# A minibinder against a STAS domain-containing protein

A helix-borne phenylalanine stood out at the site on the target, a STAS domain-containing protein, amid small aliphatic residues, a histidine and a loop aspartate. Every structure and outcome here was computed, with no binding measured.

Target sequence: MTINLPDSPSAPTVDPHWTMSHGDSAFYEIKFTQGTTLNRFLLDEIGSQYCRQNENDRIRVIVHLSGLVDVCPDVAAHLSKAPESTRLALFGNSHVDQVLSGFLMADLSTTKIAKYVTRFDDAIAFLKE

Starting binder, 63 residues: PSNKEIAKRLKKSYEERYGLDKEAWKTVKTYPLEELRKLLEDEGDILPEDYRTAIIFKLAINQ

This is the structural model for those sequences.
């Protein structure tokens, strides 16, 4: 099932920028509309939706980087405050995606919170660690 | 925007936020793309970070 985040009172949008779905894997997957710039507002919206759909505190998601065209600087700083149990499999298939993953991970002091992967099996393996 | 245009914008953003070694970029620009792709695959984990970053941008811009 794919869930589009509805308009927020503080930042209404005409089109959804992201979707979250629970596919055949044990993990939620986040996808972005083509042309999306990831900022702290979207990150907060995604996090809120994830918490509503999950019973525990453990964040384990696959983030499909395709569709993103930029990552604002304060996103990395915000991610650096994530709990140590957090795992984000940053899934991509292009060098643009590889650059975007670097922006996301720029302020992480540990490599255990996030990892750039190009194969879905590698994403699953990372999230199960 | 095309992947090339996105990559160029991201390179500018990266330069503004973190800087990019000008000598690394000049050096990487002179290499054929296939050599850069192979170098990244074979030796990416031991390359100096500035050179690795420059290679990734060159490949992203010319993808």
């Amino acid at each position: 099932m794919t869930i589009n985040l509805p308009d927020s009172p503080s930042a209404p949008t005409v089109d959804p920028h992201w979707t979250m779905s629970h596919g055949d894997s044990a993990f939620y997957e986040i996808k972005f509309t083509q042309g999306t710039t990831l900022n702290r507002f979207l990150l907060d919206e995604i996090g809120s939706q994830y918490c509503r759909q999950n019973e525990n505190d453990r964040i384990r998601v696959i983030v499909h980087l395709s569709g993103l065209v930029d990552v604002c600087p304060d996103v990395a700083a915000h991610l650096s405050k994530a709990p140590e149990s957090t795992r984000l499999a940053l899934f991509g298939n292009s060098h643009v995606d590889q650059v975007l993953s670097g922006f996301l991970m720029a302020d992480l002091s540990t490599t255990k919170i996030a990892k750039y992967v190009t194969r879905f099996d590698d994403a699953i393996a990372f999230l199960k660690e | 925007p095309s992947n090339k245009e996105i990559a160029k914008r991201l390179k500018k953003s990266y330069e503004e936020r973190y800087g990019l070694d000008k000598e690394a970029w000049k050096t990487v620009k002179t290499y054929p793309l296939e050599e850069l792709r192979k170098l990244l695959e074979d030796e990416g984990d031991i390359l100096p970070e500035d050179y690795r970053t420059a290679i990734i941008f060159k490949l992203a811009i010319n993808q």

The binder's first helix lay against target residues including Phe103 and Asp70, and its fourth against His95, Val96, Gln98 and Val99. Each candidate was made from and compared with the working design, the best so far. Below, replaced residues belong to the binder and their contact partners to the target.

## The two contact helices

The first candidate had glycine in place of Asn3, valine for Ile6, arginine for Tyr14 and lysine for Gln63. The old residues had grazed Val96, met Val69, rested on Phe103 and hydrogen-bonded to the His95 backbone, respectively. It was far inferior by the score. No reliable pose emerged, and no single replacement could be blamed.

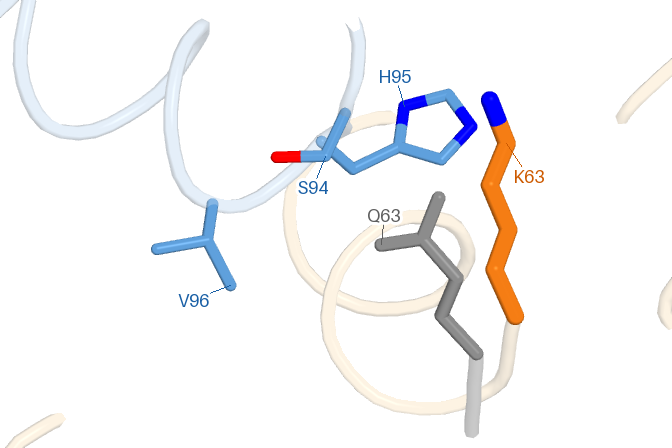
Lysine in place of Gln63, overlaid on the earlier pose near Ser94, His95 and Val96, with the old side chain gray, the new one orange and target residues blue. Each close-up shows one of several predicted models, with close polar atoms joined by dashes; the text goes by what most predictions agree on, which may be fewer bonds.

Next came lysine in place of Ser13, isoleucine for Arg17 and lysine for Leu40. Ser13 had brushed Asp70 and Phe103, and Leu40 His95, while Arg17 had salt-bridged Asp70, hydrogen-bonded to the Val71 backbone and touched Pro73. This candidate was superior and became the working design. Lys13 took over both polar bonds and lay against Pro73 and Phe103, Ile17 retained Pro73, and Lys40 met His95 and hydrogen-bonded to Gln98. The added contacts may have helped collectively.

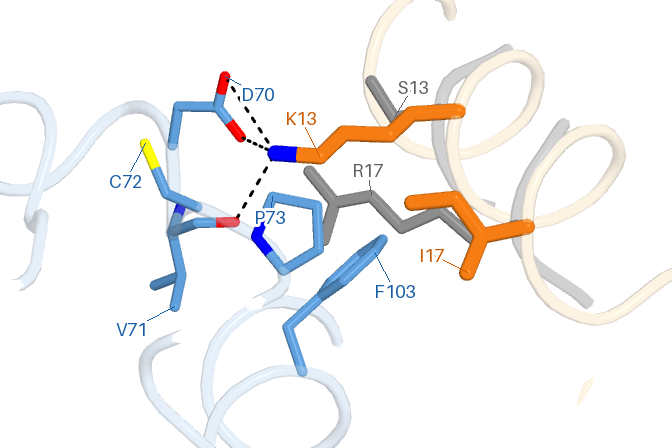
Lysine and isoleucine in place of Ser13 and Arg17, near Asp70, Val71, Pro73 and Phe103.

Serine was then tried alone in place of Ala60, which sat against His95 and Val96. The score rated it far inferior, with no dependable pose. A hydroxyl was probably costly to bury in this snug spot.

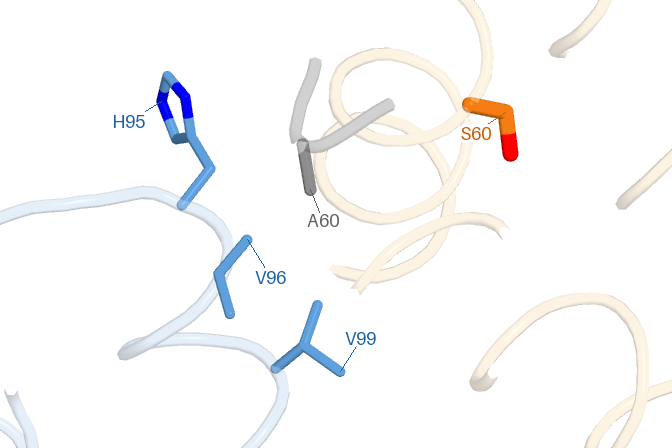
Serine in place of Ala60, overlaid near His95, Val96 and Val99.

Another candidate combined glutamate in place of Ile6, arginine for Lys13, leucine for Tyr14 and glutamine for Lys40, altering the partners of Val69, Asp70, Phe103 and Gln98. It proved far inferior and could not be placed with confidence. A charge beside Val69 or the missing aromatic ring may have contributed.

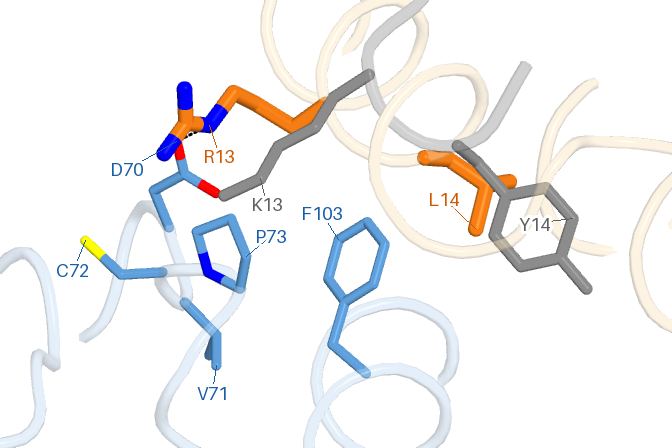
Arginine and leucine in place of Lys13 and Tyr14, near Asp70, Pro73 and Phe103.

Leu10 nestled among Asp70, Val99, Leu100 and Phe103. Arginine in its place was paired with glutamate for the salt-bridging Lys13 and asparagine for Ile46, which had no steady contact. The result was far inferior, its pose uncertain. Plausibly, arginine suited the hydrophobic patch poorly and glutamate repelled Asp70.

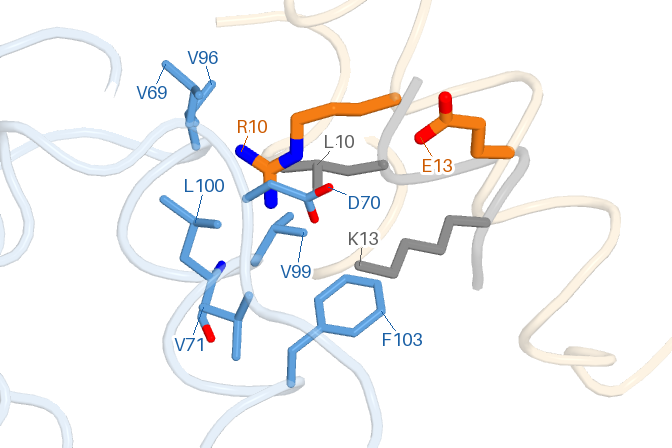
Arginine and glutamate in place of Leu10 and Lys13, overlaid near Asp70, Val99, Leu100 and Phe103.

Arginine in place of Asn3, now against Val96, came with lysine for Tyr14, methionine for Lys40 and phenylalanine for Gln63. The latter three had engaged Phe103, Gln98 and His95, respectively. By the score this was far inferior, and no pose was trustworthy. Losing a ring and two hydrogen-bonding side chains could explain it.

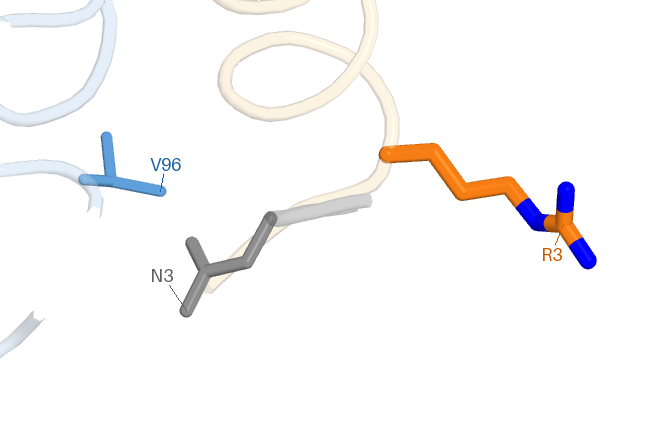
Arginine in place of Asn3, overlaid near Val96.

## Around target His95 and Asp70

Tyrosine in place of Ala60 changed only the residue facing His95 and Val96. It was far inferior, leaving the docking unresolved. The ring was probably too large for the space.

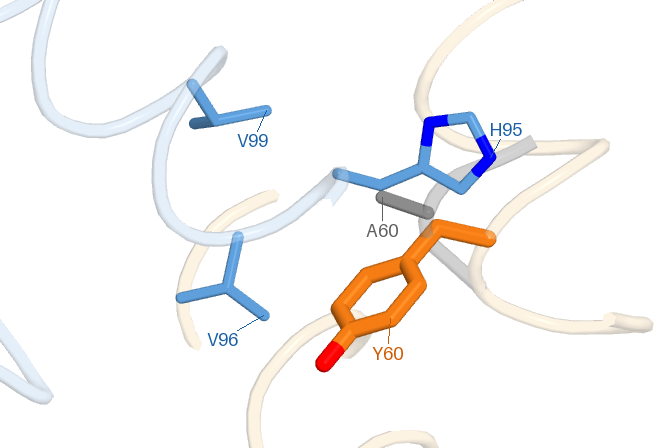
Tyrosine in place of Ala60, near His95, Val96 and Val99.

Another single replacement put asparagine in place of Lys13, the partner of Asp70 and the Val71 backbone. A far inferior candidate resulted, without a credible pose. With isoleucine at position 17, neither position could now offer Asp70 a positive charge, which likely mattered.

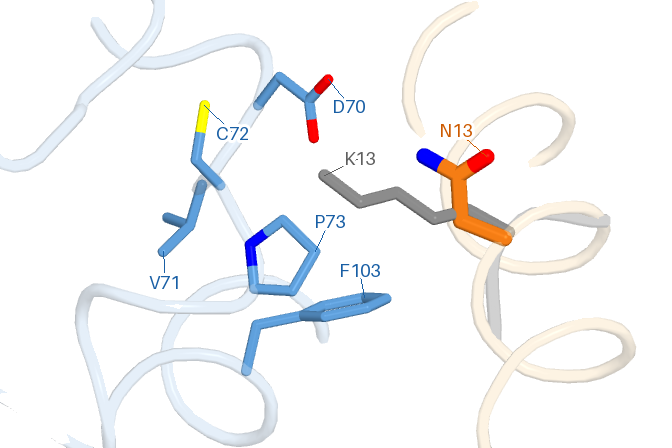
Asparagine in place of Lys13, overlaid near Asp70, Val71 and Pro73.

Glycine in place of Ala7 accompanied arginine for Ile17, leucine for Lys40 and leucine for Ile61. Ala7 had grazed Val96, Ile17 had touched Pro73, Lys40 had bonded to Gln98, and Ile61 had lacked a steady partner. The candidate scored as inferior. Arg17 met only Pro73 and Leu40 lost the hydrogen bond, although binder Ile6 gained Val96. Glycine may also have loosened the first helix.

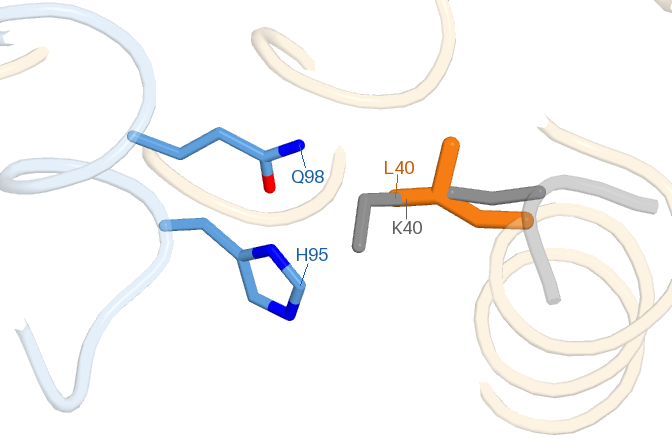
Leucine in place of Lys40, near His95 and Gln98.

## The face around target Phe103

Isoleucine in place of Leu10, at the hydrophobic patch, was combined with leucine for Ile17 at Pro73, phenylalanine for Tyr18 at Phe103 and Ala106, and threonine for Ala60 at His95 and Val96. These mild-looking changes were far inferior by the score, yielding no firm pose. Branching near the backbone at positions 10 and 60 may have spoiled the fit.

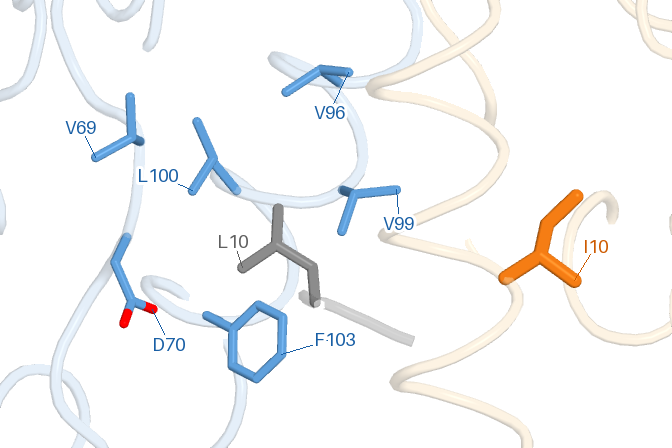
Isoleucine in place of Leu10, overlaid near Val99, Leu100 and Phe103.

Tryptophan was tried alone in place of Tyr14, which rested on Phe103. The score judged it superior, and it was carried forward. Trp14 covered Gly102 as well as Phe103, though binder Gln63 lost its bond to the His95 backbone. Glycine has no side chain, so it probably left room for the broader ring to lie against the target helix.

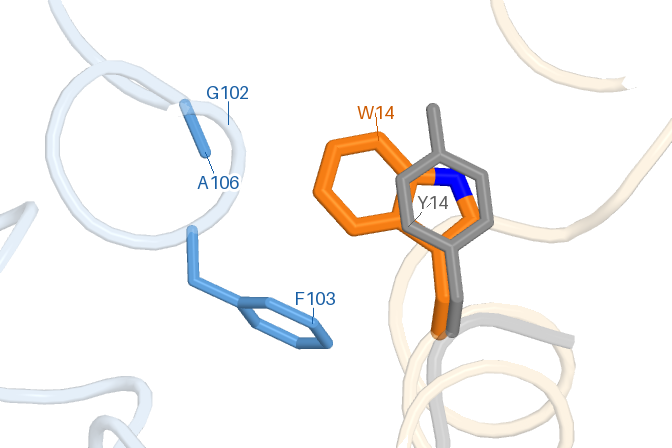
Tryptophan in place of Tyr14, near Gly102, Phe103 and Ala106.

Arginine in place of Leu10 and tyrosine for Trp14 altered two partners of Phe103, while methionine for Leu59 and glutamine for Ala60 altered two of His95. This candidate was far inferior and had no convincing pose. Large polar residues at positions 10 and 60 were the likeliest causes.

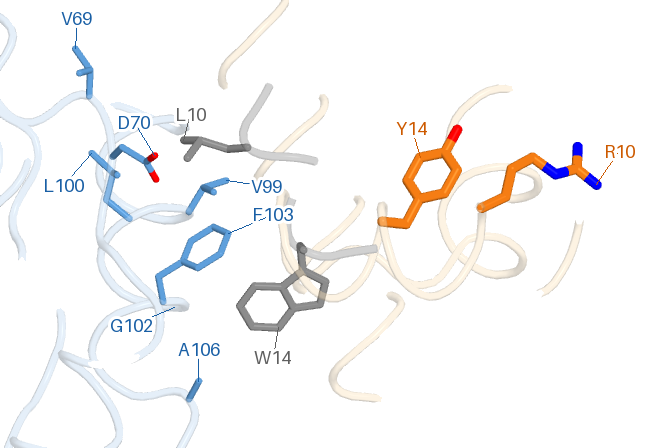
Arginine and tyrosine in place of Leu10 and Trp14, overlaid near Val99, Gly102 and Phe103.

Tryptophan in place of both Asn3 and Ile17 came with histidine for Lys13 and threonine for Leu59. The old residues had contacted Val96, Pro73, Asp70 and His95, respectively. The outcome was far inferior, with the binder's placement unclear. Mostly neutral histidine was probably a poor partner for Asp70, although the added bulk could also have interfered.

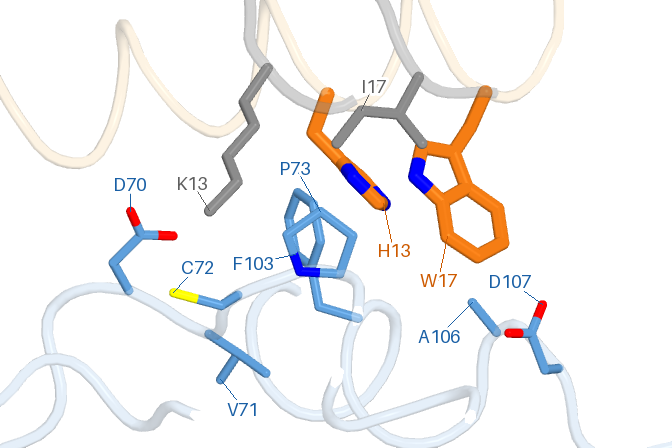
Histidine and tryptophan in place of Lys13 and Ile17, overlaid near Asp70, Pro73 and Phe103.

## Near target Val96 and the aspartate loop

Threonine in place of Ile6, at Val69, joined serine for Ala7, near Val96, and arginine for Gln63, then hydrogen-bonded to His95. The score placed this candidate far below the working design, and no reliable pose was found. Added polarity beside the two valines may have been unfavorable.

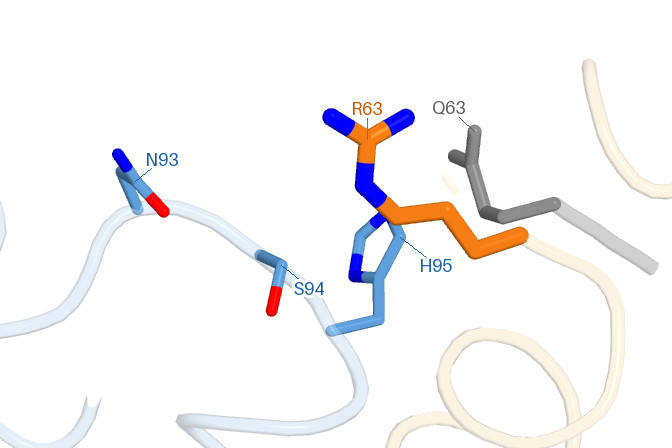
Arginine in place of Gln63, overlaid near Asn93, Ser94 and His95.

Leucine in place of Asn3 and serine for Ala60 changed two neighbors of Val96, while phenylalanine for Trp14 changed the ring over Gly102 and Phe103. The combination was far inferior, again without a settled pose. Ser60 could have sufficed, given its earlier effect alone.

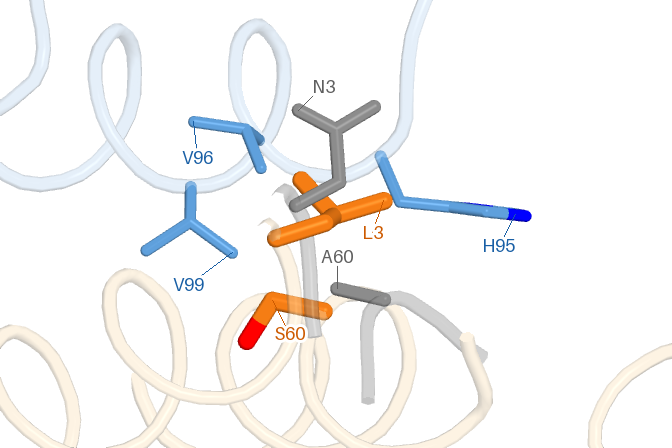
Serine and leucine in place of Ala60 and Asn3, near His95, Val96 and Val99.

Serine in place of Lys13, arginine for Ile17 and leucine for Lys40 restored the starting residues, alongside glutamate for Gln63. The outgoing residues had engaged Asp70, Pro73, Gln98 and His95, respectively. This candidate was superior by the score and became the working design. Arg17 regained the Asp70 salt bridge and Val71 backbone bond and touched Pro73 and Phe103, Ser13 met Phe103, and Glu63 kept the hydrogen bond to His95. Leu40 made only glancing contact. Small serine may have let arginine reach the loop, as it had not beside Lys13, but no replacement was isolated.

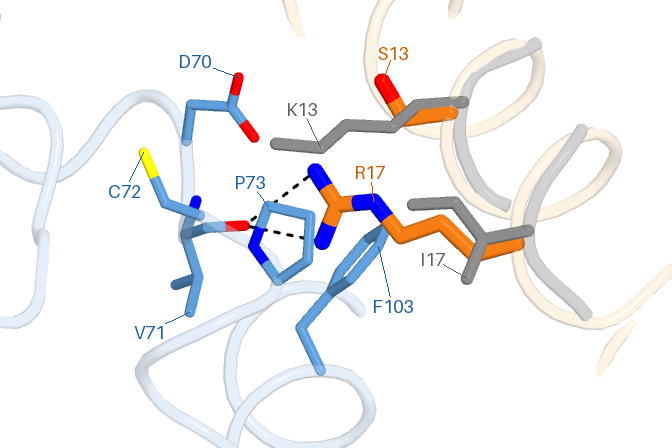
Serine and arginine in place of Lys13 and Ile17, near Asp70, Val71, Pro73 and Phe103.

Isoleucine was then tested alone in place of Leu10, which touched Asp70, Val99, Leu100 and Phe103. It came out far inferior. Ile10 kept only Asp70, and binder Ser13 lost Phe103. Since the two side chains are isomers, leucine's shape apparently mattered beyond its hydrophobicity.

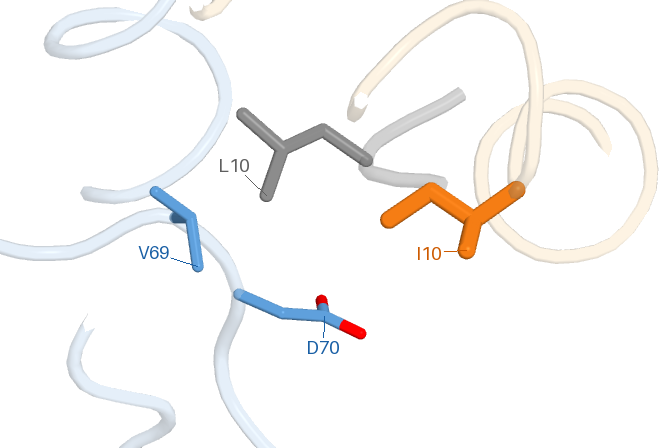
Isoleucine in place of Leu10 near Val69 and Asp70, with the old binder overlaid on the new pose.

Arginine in place of Ala7, which only brushed Val96, was inferior by the score. Arg7 pressed against Val96 and the pose shifted. Binder Asn3 left Val96 for target Val69 and Gln34, and Trp14 hydrogen-bonded to Asp70, but Leu10 lost Val99 and Leu100. The long side chain probably pushed the helix off the hydrophobic patch.

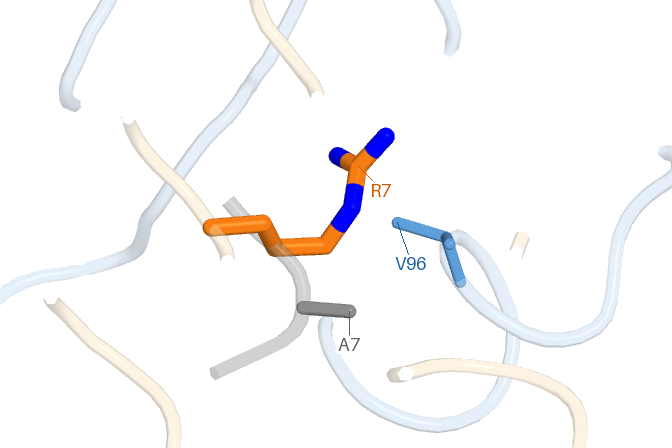
Arginine in place of Ala7 near Val96, with the old binder overlaid on the new pose.

## The interface as a whole

The best design differed from the start only by tryptophan in place of Tyr14 and glutamate in place of Gln63. It was far superior to the start by the score, with a confidently predicted interface.

Final binder: PSNKEIAKRLKKSWEERYGLDKEAWKTVKTYPLEELRKLLEDEGDILPEDYRTAIIFKLAINE

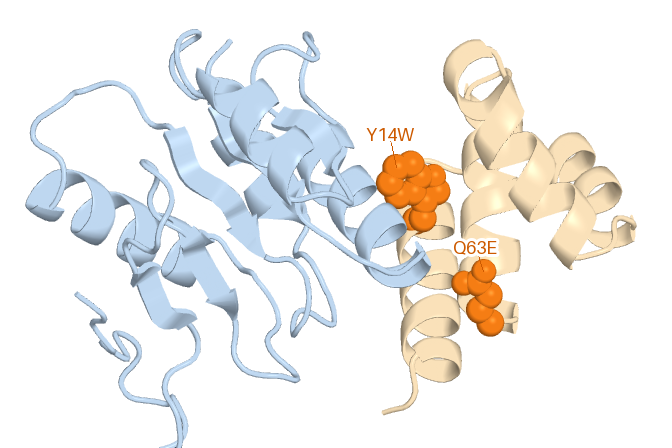
The final complex, with the target pale blue, the binder pale orange and side chains differing from the start as orange spheres.

The predictions favored leucine at binder position 10, against target Val99, Leu100 and Phe103, and tryptophan at 14, over Gly102 and Phe103. They also favored one positive side chain reaching Asp70 and the Val71 backbone, either Arg17 beside Ser13 or Lys13 beside Ile17. Alanine suited position 60, against His95 and Val96. Binder Ile6, Tyr18, Ile56, Phe57 and Leu59 supplied further packing and Glu63 a hydrogen bond to His95, though none was tested alone. The models argued against isoleucine at 10, polar or bulky residues at 60, a long side chain at 7, and leaving Asp70 without a positive partner.